The target is a stress-response A/B barrel domain-containing protein from Actinomycetes.

Target sequence: MTVHMGMLTLVETSTLADRESIRDGLEALVGVVPGLEKADVHFDLGLKDGNAALVFAMTFDSEESWRGYGAHPAHVAVIQERIAPVLASKSFVQIDGPLA

Starting binder: SLRDALKEPLRRLIERIERSGSRDIEKLRAARSAYNFIEEVEDFGYSDKIIYEIAKSALEKFKELSKDEKDKKILSLYEQSMKVLEELIKEVKQ

This is the structural model for those sequences.
């Protein structure tokens, strides 16, 4: 299993609705993107200024499935419609899964 | 590359609109979408078809949004960005 994990920092003008839209879009990819088994998305608690807005963990059955995810049309739509308009910065990692 | 040539005018466009009195959210989101599109192409290796469709959509959006823009520096940045988008569309259309 391969977990693609990331933190997204959103622009200061972004809202809770923007975060919810991103979460809903990422979660909806399960059952659409081949080999994507789980989508875990959590919002930052706001305990410290400068934190990322949310963290996600997308669990794939294989590295090959993760490689197909990047340019999959449904994923591209989530990026372009929900993330790109409000994204300030991002940080990604791919690790062995599953997460505990 | 044409994608690298697009980054600077888009960055300046975002900064200029952010500092403007209007601070137009629709213009900011469209400019950020275009800027972040470049980063996603590099990260995920989009097909020419996807690049064409996204670049064409960005170009059409910038044409619409720039029609009511009165700031000459912002208009110049729109024109620079749209010119590079037109060249990118031609590159990937073939």
């Amino acid at each position: 299993m391969t977990v693609h994990m990331g933190m997204l920092t959103l622009v200061e003008t972004s809202t809770l609705a923007d975060r919810e839209s991103i979460r809903d879009g990422l979660e909806a990819l399960v059952g659409v993107v081949p080999g994507l088994e789980k989508a875990d998305v959590h919002f930052d608690l706001g305990l410290k200024d400068g934190n990322a807005a949310l963290v996600f963990a997308m669990t794939f059955d294989s590295e090959e499935s993760w490689r197909g995810y990047g340019a999959h049309p449904a994923h591209v739509a989530v990026i372009q419609e929900r993330i790109a308009p409000v994204l300030a910065s991002k940080s990604f990692v791919q690790i062995d899964g599953p997460l505990a | 590359s044409l994608r690298d040539a697009l980054k600077e005018p888009l960055r300046r466009l975002i900064e200029r609109i952010e500092r403007s009195g209007s601070r137009d959210i629709e213009k900011l989101r469209a400019a950020r979408s275009a800027y972040n599109f470049i980063e996603e192409v590099e990260d995920f290796g989009y097909s020419d078809k996807i690049i064409y469709e996204i670049a064409k959509s960005a170009l059409e959006k910038f044409k619409e949004l720039s029609k009511d823009e009165k700031d000459k520096k912002i208009l110049s940045l729109y024109e620079q960005s749209m010119k590079v988008l037109e060249e990118l569309i031609k590159e990937v259309k073939q």

Every structure and binding outcome here is predicted by computation rather than measured.

## Candidate 1

Problem: Binder Arg29 forms a salt bridge with target Asp18 and touches Pro85, Gly45 grazes target Ala71, and Tyr46 rests on target Ala71 and Val76. What follows from changing arginine 29 to asparagine, glycine 45 to valine and tyrosine 46 to asparagine?

Solution: The candidate ranks far lower, with no reliable binding pose. Removing both a charge and an aromatic ring may be costly, but the effects cannot be separated.

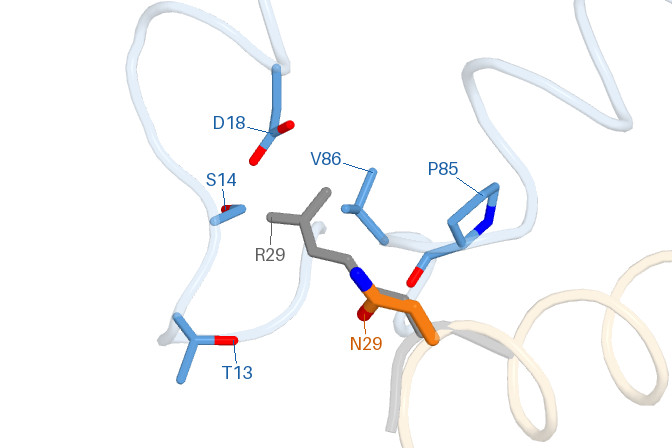
Arginine 29 to asparagine near target Asp18 and Pro85, with the old side chain gray, the new one orange and target residues blue. These views use one predicted model apiece and draw its polar contacts as dashes; some don't hold up in repeat predictions, and the text doesn't count them.

## Candidate 2

Problem: Ile54, in the binder's third helix, lies against target Gln80. How does isoleucine 54 to threonine fare?

Solution: It underperforms the parent sequence in silico. Threonine still reaches Gln80, but its smaller side chain probably buries less nonpolar surface.

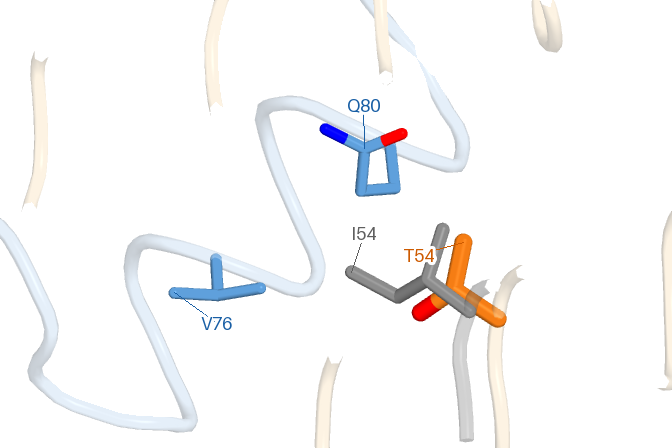
Isoleucine 54 to threonine near target Val76 and Gln80.

## Candidate 3

Problem: Binder Asp43 pairs with target Lys90, while loop residue Tyr46 covers target Ala71 and Val76. What about aspartate 43 to alanine with tyrosine 46 to isoleucine?

Solution: Together they are predicted to diminish binding sharply, and no dependable pose emerges. The missing charge, the missing ring or both could be responsible.

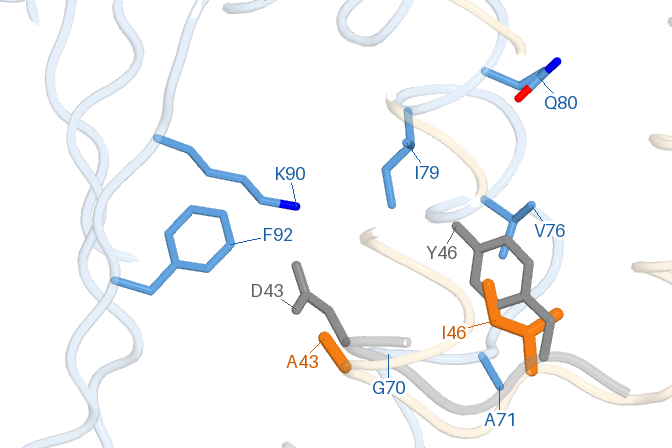
Aspartate 43 to alanine and tyrosine 46 to isoleucine near target Ala71, Val76 and Lys90.

## Candidate 4

Problem: In the binder's second helix, Asn36 hydrogen-bonds to the backbone of target Ala84 and Leu87, and Phe44 contacts target Gly70, His75 and Ile79. How do asparagine 36 to glutamine and phenylalanine 44 to threonine compare?

Solution: The pair ranks lower. Gln36 touches the same residues without the hydrogen bonds, perhaps because it is too long. Thr44 reaches only Gly70 and Ala71. Either loss could matter.

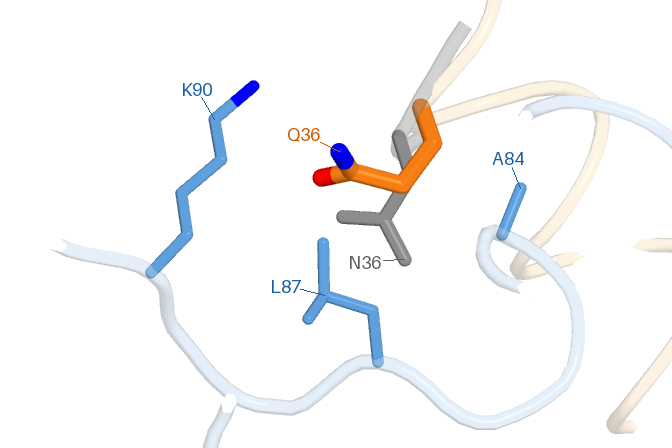
Asparagine 36 to glutamine near target Ala84 and Leu87.

## Candidate 5

Problem: Binder Arg23 has no lasting target contact, and Ile54 meets target Gln80. What comes of arginine 23 to glutamate with isoleucine 54 to valine?

Solution: This candidate underperforms in silico. Glu23 makes no stable contact, and Val54 keeps Gln80. As with threonine, a smaller residue at 54 may pack less fully, though the charge reversal could contribute.

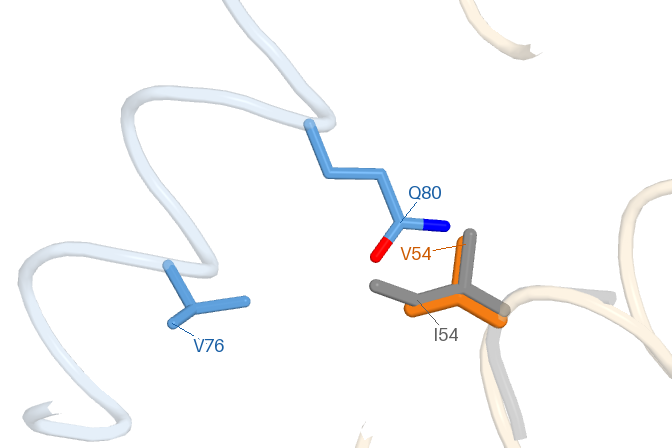
Isoleucine 54 to valine near target Val76 and Gln80.

## Candidate 6

Problem: Binder Tyr46 sits on target Ala71 and Val76. What does tyrosine 46 to tryptophan do?

Solution: It is predicted to boost binding greatly, and this becomes the parent sequence. Trp46 keeps those contacts, extends to target Ile79 and Gln80, and hydrogen-bonds to the Gly70 backbone. The broad indole and its NH likely suit this helical surface. Binder Phe44 also gains target Phe92, while Glu40 loses its salt bridge to target Lys90.

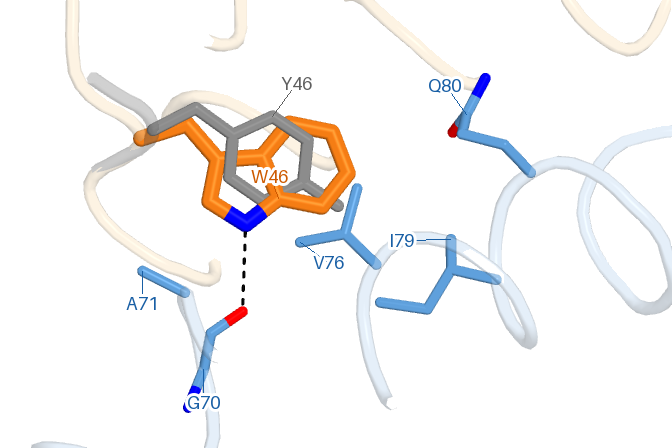
Tyrosine 46 to tryptophan near target Gly70, Ala71, Val76, Ile79 and Gln80.

## Candidate 7

Problem: Binder Ser33 nestles against target Ala84 and Pro85, and Asp43 pairs with target Lys90. How do serine 33 to threonine and aspartate 43 to asparagine fare?

Solution: They rank far lower. Thr33 loses Pro85, and neutral Asn43 only brushes Lys90, although binder Glu40 regains that salt bridge. Crowding at 33 or lost charge at 43 may explain the drop.

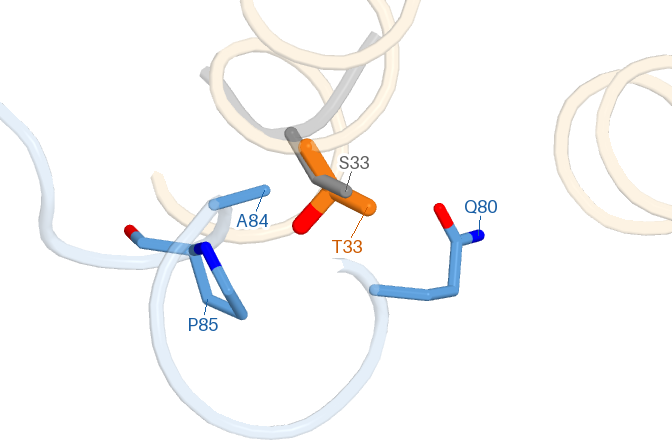
Serine 33 to threonine near target Ala84 and Pro85.

## Candidate 8

Problem: Binder Arg32 now lies across target Val11 and Pro85. What follows from arginine 32 to glutamate?

Solution: Predicted binding diminishes steeply. Glu32 keeps Val11 but loses Pro85, and binder Phe44 loses target Phe92. A shorter, acidic side chain probably suits this nonpolar patch poorly.

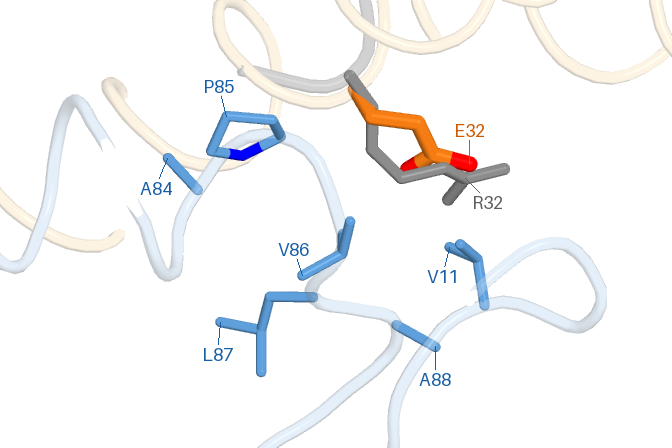
Arginine 32 to glutamate near target Val11 and Pro85.

## Candidate 9

Problem: Binder Phe44 contacts target Gly70, His75, Ile79 and Phe92. How does phenylalanine 44 to valine compare?

Solution: The candidate ranks lower. Valine retains only Gly70, suggesting that it, like threonine, is too short to span the site.

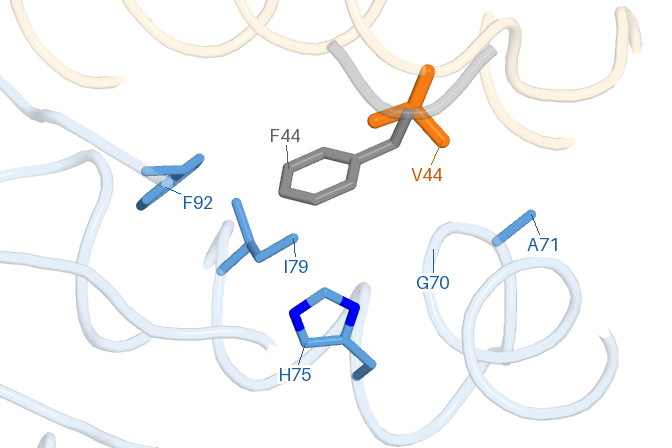
Phenylalanine 44 to valine near target Gly70, His75, Ile79 and Phe92.

## Candidate 10

Problem: Glu15 and Val92, in the binder's first and fourth helices, have no lasting target contacts. What about glutamate 15 to arginine with valine 92 to alanine?

Solution: The pair underperforms in silico. Neither new residue engages the target, so the contacts offer no explanation.

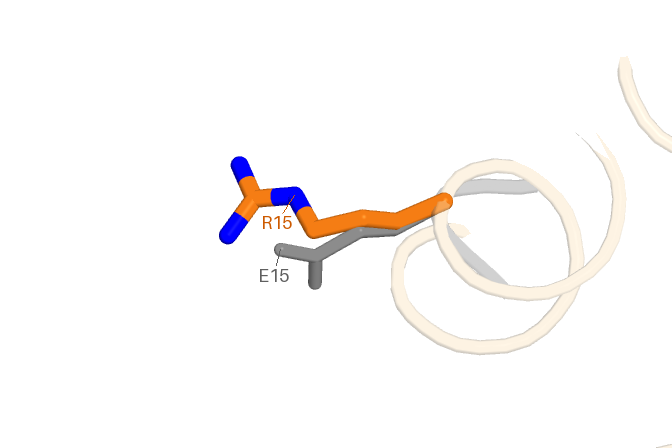
Glutamate 15 to arginine, with no target residue near enough to draw.

## Candidate 11

Problem: Binder Arg32 covers target Val11 and Pro85, and Ile50 touches target Ala71 and Val76. What comes of arginine 32 to leucine with isoleucine 50 to lysine?

Solution: The candidate ranks much lower. Leu32 preserves its position's contacts, but Lys50 loses Ala71, and binder Ser33, Phe44 and Trp46 also shed contacts. A charge on this nonpolar surface is a plausible cause, though leucine may share responsibility.

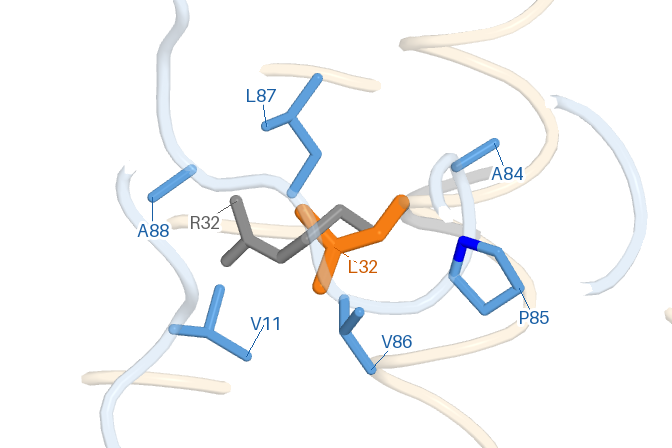
Arginine 32 to leucine near target Val11 and Pro85.

## Candidate 12

Problem: Binder Arg32 rests on target Val11 and Pro85, and Glu40 on target Ile79. How do arginine 32 to tyrosine and glutamate 40 to leucine fare?

Solution: They outperform the parent sequence in silico, and both are carried forward. Tyr32 keeps Val11 and Pro85, Leu40 packs against Ile79 and Lys90, and binder Asp43 gains target Phe92. Both new residues plausibly suit their nonpolar partners, but neither is tested alone.

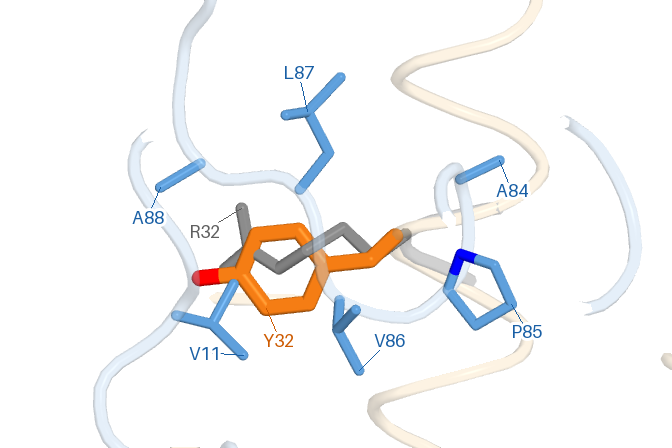
Arginine 32 to tyrosine near target Val11 and Pro85.

## Candidate 13

Problem: Binder Arg29 pairs with target Asp18 and leans on Pro85. What does arginine 29 to isoleucine do?

Solution: It is predicted to diminish binding severely. The salt bridge disappears, Ile29 scarcely reaches Pro85, and binder Tyr32 and Ser33 lose that proline too. Arginine's length and charge appear to anchor this end of the helix.

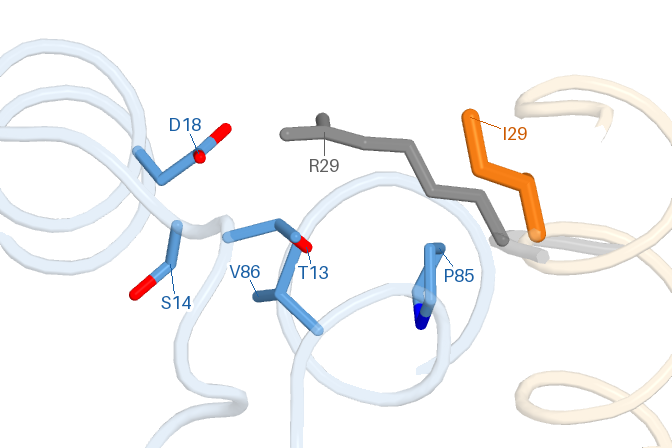
Arginine 29 to isoleucine near target Asp18 and Pro85.

## Candidate 14

Problem: Binder Arg19 has no stable target contact. Leu40 touches target Ile79 and Lys90, while Trp46 bonds to target Gly70 and covers Ala71, Val76 and Ile79. What about arginine 19 to serine, leucine 40 to glutamate and tryptophan 46 to tyrosine?

Solution: This combination ranks lower. Ser19 stays unengaged, and Glu40 pairs with Lys90 as binder Glu39 loses that pairing. Tyr46 keeps only Val76 and adds a hydrogen bond to Gln80. Given candidate 6, losing tryptophan likely contributes.

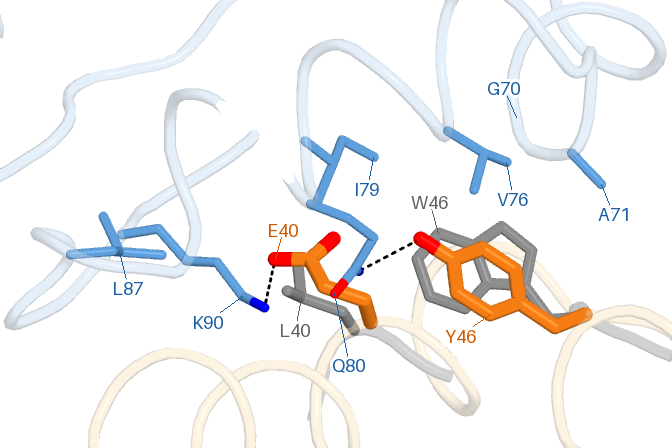
Tryptophan 46 to tyrosine and leucine 40 to glutamate near target Gly70, Val76, Ile79 and Lys90.

## Candidate 15

Problem: Binder Tyr32 lies on target Val11 and Pro85, and Leu40 on target Ile79 and Lys90. How do tyrosine 32 to tryptophan and leucine 40 to arginine compare?

Solution: They underperform in silico. Trp32 adds target Ala88, but Arg40 brings a positive charge close to Lys90, and binder Glu39 loses its salt bridge there. Repulsion is a likely factor, leaving tryptophan's own effect unknown.

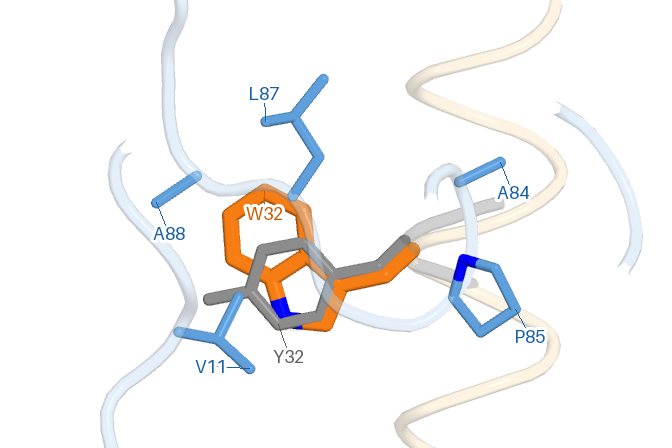
Tyrosine 32 to tryptophan near target Val11, Pro85 and Ala88.

## Candidate 16

Problem: Binder Leu2 and Glu42 make no lasting target contacts, while Phe44 meets target Gly70, His75, Ile79 and Phe92. What follows from leucine 2 to isoleucine, glutamate 42 to aspartate and phenylalanine 44 to tyrosine?

Solution: The candidate ranks higher and becomes the parent sequence. Tyr44 retains the ring's contacts and adds a hydrogen bond to target His4, while Ile2 and Asp42 remain unengaged. The hydroxyl may explain the gain, though no candidate isolates it.

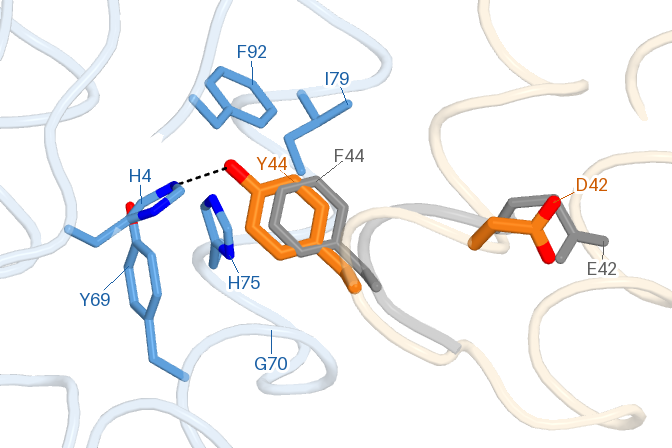
Phenylalanine 44 to tyrosine and glutamate 42 to aspartate near target His4, His75, Ile79 and Phe92.

## Candidate 17

Problem: Phe37, in the binder's second helix, has no stable target contact. How does phenylalanine 37 to leucine fare?

Solution: It ranks about level with the parent sequence and is not kept. Leu37 reaches target Gln80 and Ala84, but binder Leu40 trades target Ile79 and Lys90 for Phe92, and binder Glu39 loses its salt bridge. These shifts may cancel out.

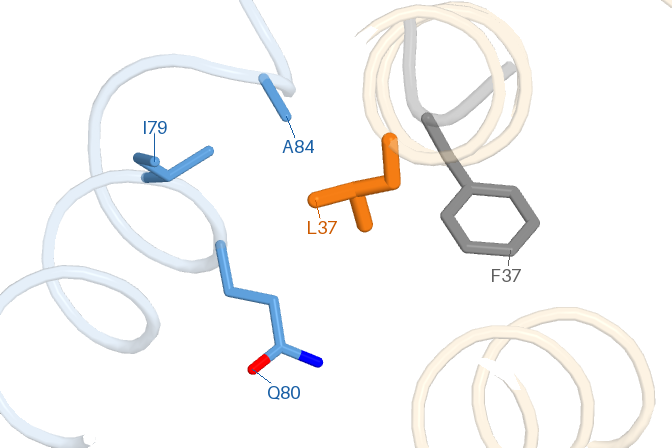
Phenylalanine 37 to leucine near target Ile79, Gln80 and Ala84.

## What the predictions favor

Candidate 16 is the best overall, ranking far above the start with a confidently predicted interface. Its substitutions leave Ile2, Tyr32, Leu40, Asp42, Tyr44 and Trp46.

Final binder: SIRDALKEPLRRLIERIERSGSRDIEKLRAAYSAYNFIELVDDYGWSDKIIYEIAKSALEKFKELSKDEKDKKILSLYEQSMKVLEELIKEVKQ

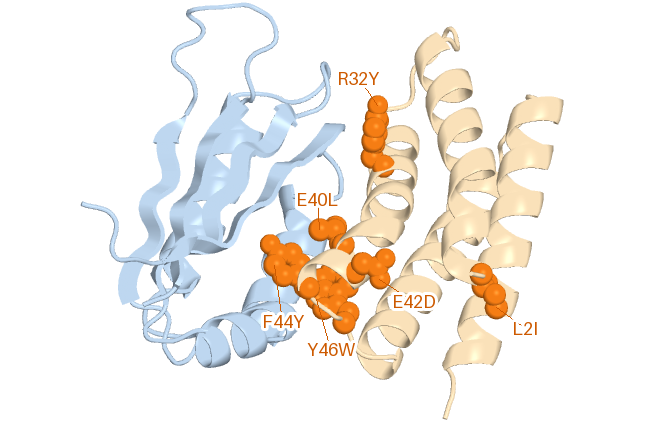
The final complex, with the target pale blue, the binder pale orange and side chains that differ from the start as orange spheres.

The predictions favor large aromatics at binder positions 44 and 46: tyrosine reaching target His4 and Phe92, and tryptophan covering target Val76 and Ile79 while bonding to the Gly70 backbone. They also favor Arg29 opposite target Asp18, and isoleucine at 54 against target Gln80.

Combined substitutions give more tentative support to binder Tyr32 over target Val11 and Pro85, small Ser33 beside Ala84, Asn36 bonding to the target backbone, and nonpolar Ile50 on Val76. Around target Lys90, the favored arrangement is binder Leu40 flanked by acidic Glu39 and Asp43.

The predictions argue against shrinking binder residues 44, 46 or 54, removing the charge at 29, or placing glutamate at 32, and less firmly against neutralizing 43 or adding positive charge at 40 or 50.